The binder, a nanobody, covers a mostly helical surface on a putative AraC family transcriptional regulator from Paenibacillaceae, where aromatic and basic side chains lie beside a stretch of exposed backbone.

Target sequence: MVLELQRYMEWRYSESITVRSLAAQVHLTPSYLIRLFKEHTGYTPGQYLLRIRLKAAARYLQESDLPIKAIAEKIGFNSIHYFTRRFKHQYGDSPASWRKKLVI

Starting nanobody: QVQLVESGGGLVQPGGRLRLSCAASGFLLTPDVMQWYRQSPGTERELVAAIYTDDGETDYGDSVKGRFTISRDNAKTTVYLEMNSLKPEDTATYYCSAIADMEQYWGRGTQVTVSS

This is the structural model for those sequences.
């Protein structure tokens, strides 16, 4: 059950995914899904999706010259400021600065 | 149901001050970030300030840095924007926003007008 949701989120991370939509897929309440998902993965569904999206962002930064705003939109962020802040938290630098450091 | 309700807007003279409030309710999980945005007619919405739940750190738009302060209460149910040294260019509709568990939520906005 949780592994199936993890795979679903990994395949569809760029789309609008909500706790309510995930809970409906497995016939659970949103509150119960959050507890179960965190128990099995160590993350809430939102935290897990954030990690997936940030990892995808790092790939786009390495493999393309897309503008930062375009990357944020492509991977499913609605707020570029939130994306930039969370990317920096995870990777130590803003997306732009991090990309520049990949010159090697 | 998730609700974000702004208050505290109004008319103020240049150099004046206002305090905006945003009351948040109905979240399944505490929002990851609470934000203030503003929008003037004919422009895109711009970030004014943000406060993050996990570490309490704040971010500000360049045009308001040093004049505006975002804060929240200990219960994390109300977020404030203290606006000092107000200028005519701060005139806008101010929106509270929150990001919680994969979704972004918006309030209805409150008008701030800075004019003599």
């Amino acid at each position: 059950m949780v592994l199936e949701l993890q795979r679903y989120m990994e395949w569809r991370y760029s789309e609008s995914i909500t706790v309510r939509s995930l809970a409906a897929q497995v016939h659970l309440t949103p509150s119960y899904l959050i507890r179960l998902f965190k128990e099995h993965t160590g993350y809430t569904p939102g935290q897990y999706l954030l990690r997936i999206r940030l990892k995808a962002a790092a790939r786009y930064l390495q493999e393309s010259d897309l503008p930062i705003k375009a990357i944020a939109e492509k991977i499913g962020f609605n707020s570029i400021h939130y994306f930039t802040r969370r990317f920096k938290h995870q990777y130590g630098d803003s997306p732009a600065s991090w990309r520049k450091k990949l010159v090697i | 149901q998730v609700q974000l309700v702004e208050s505290g807007g109004g008319l103020v003279q240049p150099g004046g001050r206002l305090r905006l409030s945003c009351a948040a309710s109905g979240f399944l999980l505490t929002p990851d970030v609470m934000q203030w945005y503003r929008q003037s007619p004919g422009t895109e919405r711009e970030l004014v300030a943000a406060i993050y739940t996990d570490d309490g750190e704040t971010d500000y738009g360049d045009s308001v840095k040093g004049r505006f302060t975002i804060s929240r209460d200990n219960a994390k149910t109300t977020v404030y924007l203290e606006m000092n040294s107000l200028k005519p260019e701060d005139t806008a509709t101010y929106y509270c926003s929150a990001i919680a568990d994969m979704e972004q939520y918006w309030g209805r906005g409150t008008q701030v007008t800075v004019s003599s």

Numbering is sequential along each chain rather than by an antibody scheme. At the start, the binder's CDR1 reaches target I34, T44, Y82 and R86, its acidic CDR2 faces target R85 and R86, and its CDR3 lies across target I17 to V19 and the area around G46. All structures and outcomes here come from a structural model: they are plausible predictions that no experiment has checked. Each design is made from the current lead and compared with it.

## Design 1: Q104→Y

Binder Q104, in CDR3, only grazes target N78. With tyrosine there the design ranks higher and becomes the current lead. Y104 lies against target N78 and hydrogen-bonds to its backbone, so the gain probably comes from a broader, firmer contact with that loop.

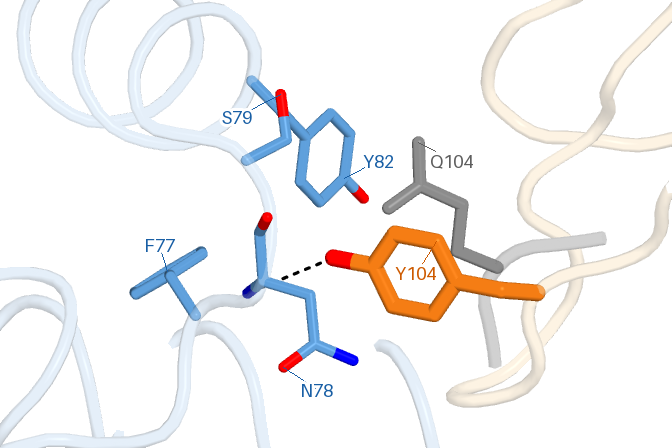
Q104→Y beside target F77, N78, S79 and Y82, with the old side chain gray, the new one orange and the target's residues blue. Each close-up shows one of several predicted models, with close polar atoms joined by dashes; the text counts only contacts that most of the models share.

## Design 2: Y52→D/D101→F

Binder Y52, in CDR2, rests against target Y82 and R85, while D101, in CDR3, touches target V19 and hydrogen-bonds to the G46 backbone. Computed binding goes down. D52 pairs with target R85 and R86, but binder D54, D55 and E57 lose their salt bridges, perhaps because too many acids compete for the same arginines. F101 meets target G46 and Q47 without the hydrogen bond. Either edit could be responsible.

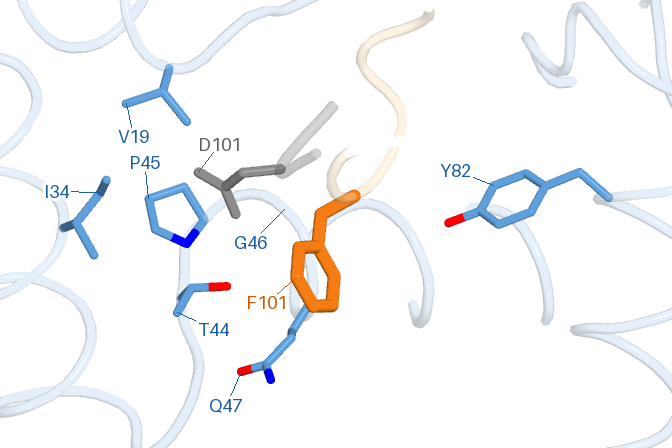
D101→F with target V19, T44, G46 and Q47.

## Design 3: Y52→W

The same binder tyrosine, against target Y82 and R85, now becomes tryptophan. Predicted affinity is higher, and the edit is carried forward. W52 keeps those partners and also reaches target H81, to which binder D59 now hydrogen-bonds. The larger ring seems to cover this aromatic and basic patch better, outweighing a lost salt bridge between binder E103 and target R20.

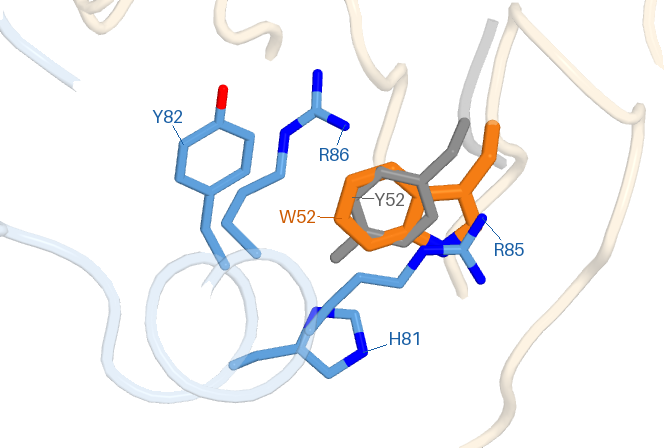
Y52→W among target H81, Y82, R85 and R86.

## Design 4: L29→K

Binder L29, in CDR1, sits against target I34 and T44. The lysine design ranks far lower. K29 finds no lasting partner, which suggests that this small, largely nonpolar patch needs a hydrophobic side chain and offers a charge little in return.

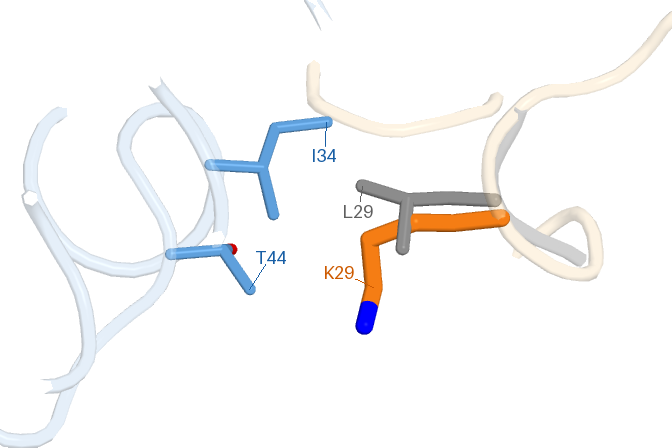
L29→K near target I34 and T44.

## Design 5: D32→N/Y104→G

In CDR1, binder D32 hydrogen-bonds to target Y82 and forms a salt bridge with R86; binder Y104 holds the target's N78 loop. By the model, the result is much less likely to bind. N32 keeps the hydrogen bond but has no charge for target R86, G104 lets go of the loop, and binder W52 and D59 lose interactions with target H81. Both edits remove something plausibly useful, and their costs cannot be separated.

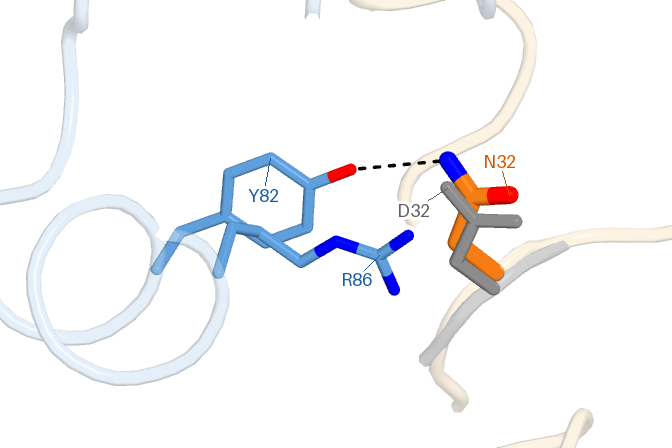
D32→N with target Y82 and R86.

## Design 6: W52→L

Binder W52 spans target H81, Y82 and R85. With leucine in its place, computed binding drops sharply. The nanobody shifts, L52 ends up against target H89, and binder D55 and E57 lose their salt bridges to target R85. A broad ring here apparently helps seat the whole binder, which hydrophobicity alone does not achieve.

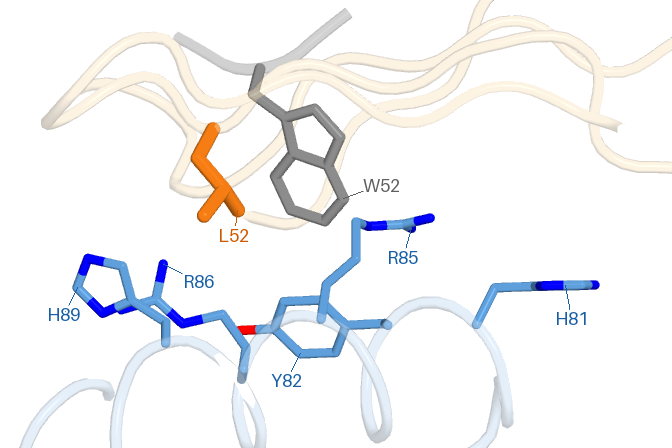
W52→L with target H81, Y82, R85, R86 and H89.

## Design 7: Q35→Y/M102→S

Binder Q35, in CDR1, only brushes target S79 and H81, whereas M102, in CDR3, lies among target G46, L50, R53, F77 and Y82. The design ranks higher and takes over as the current lead, with both edits. Y35 rests against target H81 and hydrogen-bonds to it and to the Y82 backbone. S102 gives up most of methionine's reach but hydrogen-bonds to the target's G46 backbone. The new polar contacts may repay the lost packing, though neither edit can claim the gain alone.

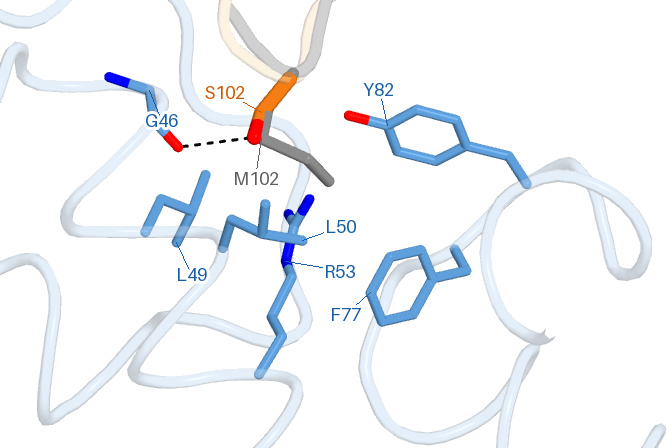
M102→S with target G46, L50, R53, F77 and Y82.

## Design 8: W52→Y

Binder W52, still covering target H81, Y82 and R85, returns to tyrosine. Predicted affinity is lower. Y52 touches only target R85, and binder Y35 loses its hydrogen bond to target H81. Tryptophan's larger face may therefore support its neighbour as well as make its own contacts.

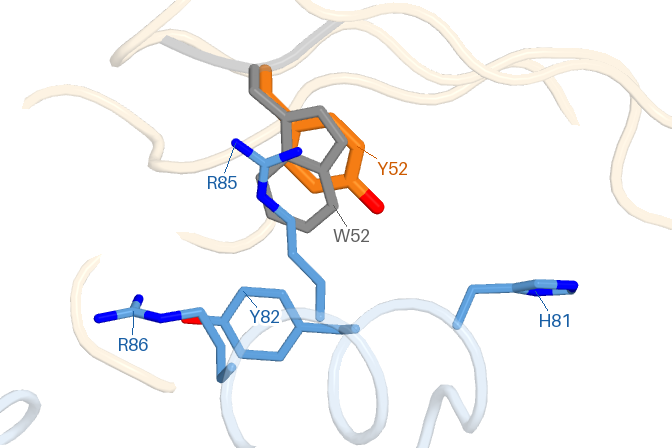
W52→Y among target H81, Y82, R85 and R86.

## Design 9: S102→G

Binder S102 touches target G46 and hydrogen-bonds to its backbone. The glycine version is less likely to bind, by the model. G102 makes no persistent contact, and binder D32 and Y35 both loosen their hold on target Y82. Some side chain seems needed here to steady CDR3, although this does not show that serine beats methionine.

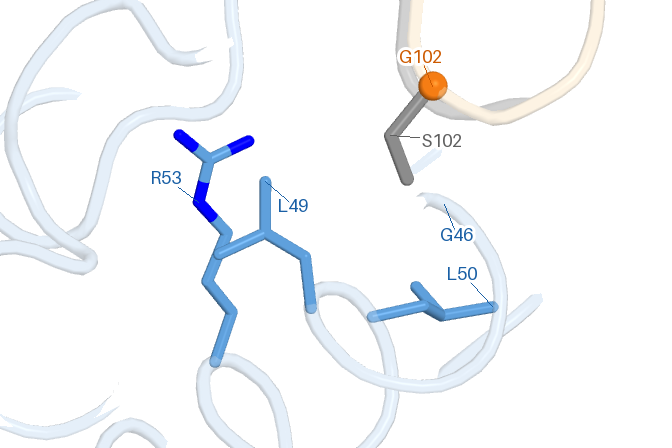
S102→G near target G46, L49, L50 and R53.

## Design 10: L28→I

Binder L28, in CDR1, leans on target I34. Isoleucine leaves the ranking essentially unchanged, so the current lead keeps leucine. I28 makes the same contact, and the branching of the side chain appears to matter little.

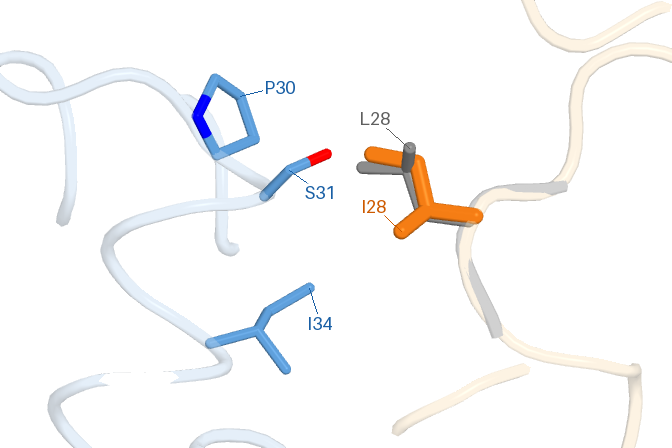
L28→I beside target P30, S31 and I34.

## Design 11: E103→N/Y104→Q

In CDR3, binder E103 touches target T18 and hydrogen-bonds to the V19 backbone, while Y104 lies against target F77 and N78 and bonds to the N78 backbone. Computed binding goes down. N103 stays on target T18 and moves its hydrogen bond to the I17 backbone, but Q104 merely skims target N78 and S79. Given design 1, the missing tyrosine is the likelier cause, though the other edit may contribute.

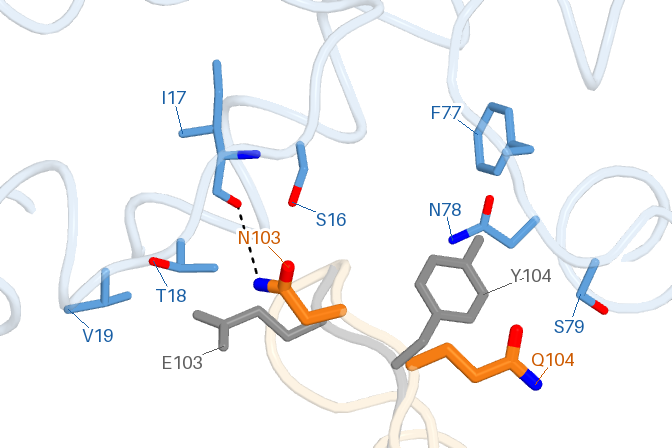
E103→N/Y104→Q with target I17, T18, V19, F77, N78 and S79.

## Design 12: I99→T

Binder I99, in CDR3, sits against the target's Y82. With threonine, predicted affinity is far lower. T99 still touches that residue, yet binder Y35 loses its interactions with both target H81 and Y82. Isoleucine's nonpolar bulk probably keeps this cluster in register, a job the smaller, polar threonine does poorly.

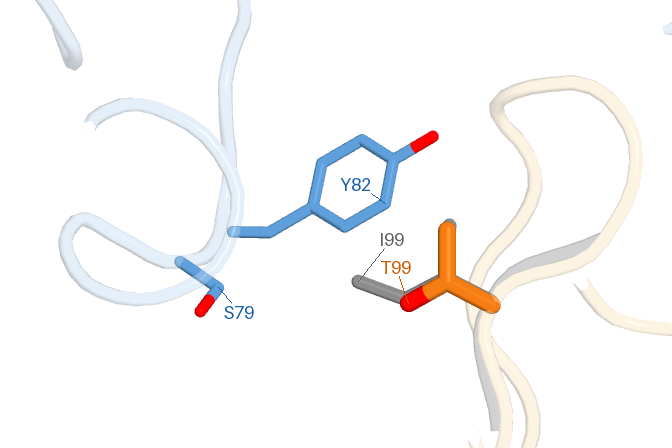
I99→T next to target S79 and Y82.

## Design 13: L28→D/Y35→L

Binder L28 touches target I34, and Y35 engages target H81 and the Y82 backbone. This pair of edits ranks far lower. D28 finds a hydrogen bond to target S31, but L35 has no stable contact and binder W52 comes away from target H81. Losing the tyrosine is the more obvious explanation, although a cost from the aspartate cannot be excluded.

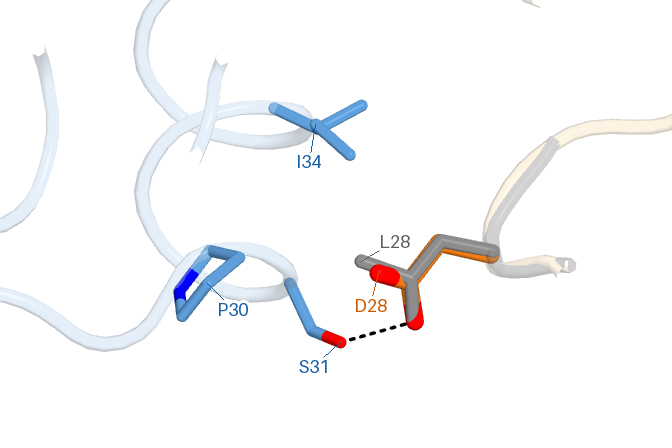
L28→D beside target P30, S31 and I34.

## Design 14: Y35→R

Here binder Y35 changes alone, starting from its hold on target H81 and the Y82 backbone. The model finds the design less likely to bind. R35 hydrogen-bonds to target S79 instead. A flexible, charged side chain seems a poor substitute for a ring that both lies against the histidine and positions a hydroxyl.

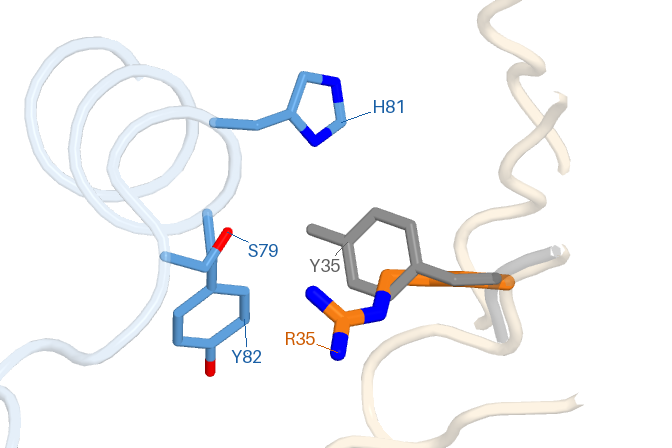
Y35→R with target S79, H81 and Y82.

## Design 15: E57→L

Binder E57, in CDR2, forms a salt bridge with target R85. Predicted affinity stays about the same, and the edit is not kept. L57 hardly reaches the arginine, but binder D54 and D55 can still pair with it, which may make this glutamate dispensable.

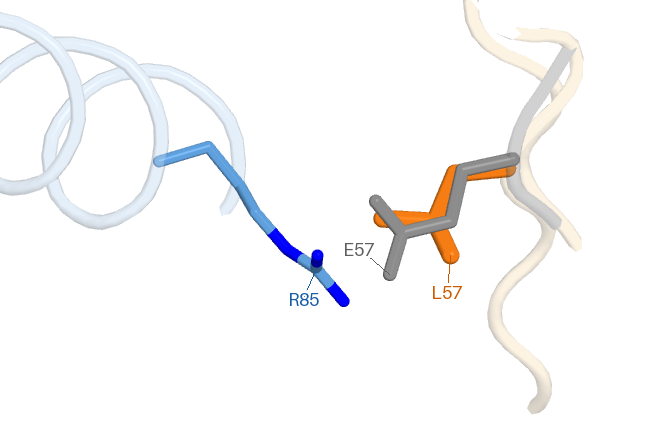
E57→L near target R85.

## Design 16: Y35→F/D54→W

Binder Y35 hydrogen-bonds to target H81 and the Y82 backbone, and D54, in CDR2, pairs with target R85. The design ranks lower. F35, lacking the hydroxyl, keeps no regular contact. W54 spreads over target R85, R86 and H89, while binder D59 picks up a salt bridge to target R85. The missing hydroxyl is a plausible cause, but the tryptophan's own effect remains unknown.

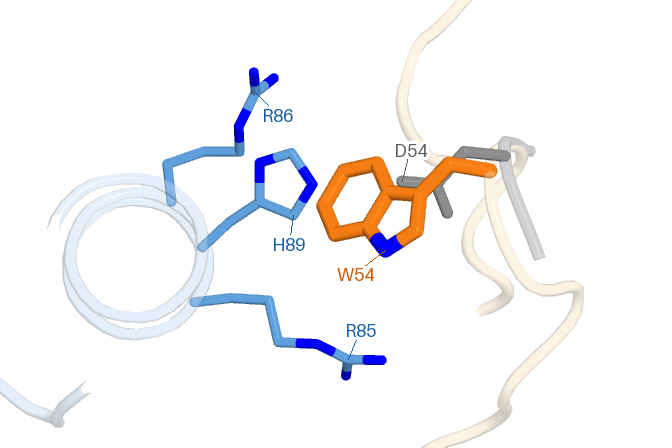
D54→W against target R85, R86 and H89.

## Design 17: L28→T

Binder L28, against target I34, now becomes small and polar. Computed binding hardly moves, and leucine stays. T28 makes only glancing contact with target S31 and I34, so this position seems to contribute little, unlike binder L29 next door.

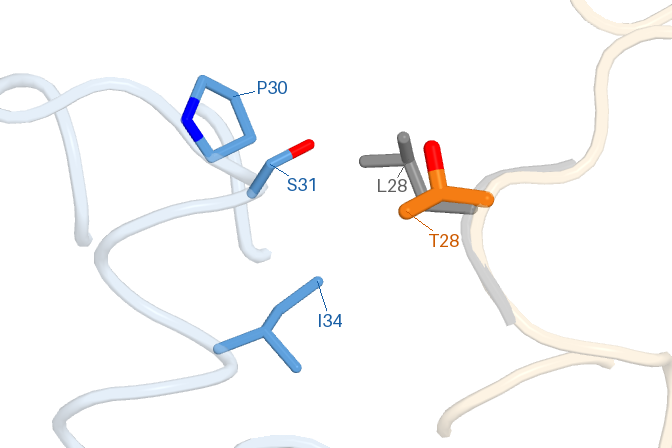
L28→T beside target P30, S31 and I34.

## What the target wants

The best design overall is design 7, which carries Q35→Y/Y52→W/M102→S/Q104→Y. It ranks far higher than the starting nanobody, and the model is confident in its interface.

Final nanobody: QVQLVESGGGLVQPGGRLRLSCAASGFLLTPDVMYWYRQSPGTERELVAAIWTDDGETDYGDSVKGRFTISRDNAKTTVYLEMNSLKPEDTATYYCSAIADSEYYWGRGTQVTVSS

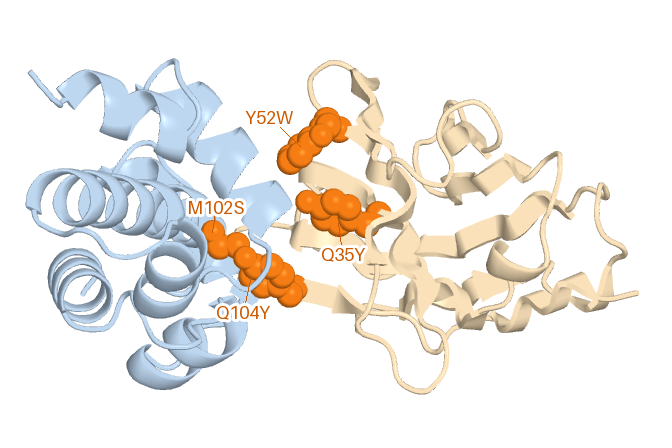
The whole final complex, with the target pale blue, the binder pale orange and the side chains that differ from the start as orange spheres.

The predictions favor a binder built around target H81, Y82 and R85. That means tryptophan at binder position 52, tyrosine at 35 for its ring and probably its hydroxyl, and the nonpolar bulk of isoleucine at 99. Around this core, they favor binder L29 on target I34 and T44, Y104 on the target's N78 loop, and a side chain at binder 102, with serine serving well against target G46.

The lead meets target R85 and R86 with acidic residues, though binder E57 is replaceable and D32 was only changed alongside another edit. Binder position 28 accepts leucine, isoleucine or threonine. The predictions argue against shrinking binder 52 or 99, placing lysine at 29 or arginine at 35, and reducing 102 to glycine. More tentatively, they also discourage crowding further acid into CDR2.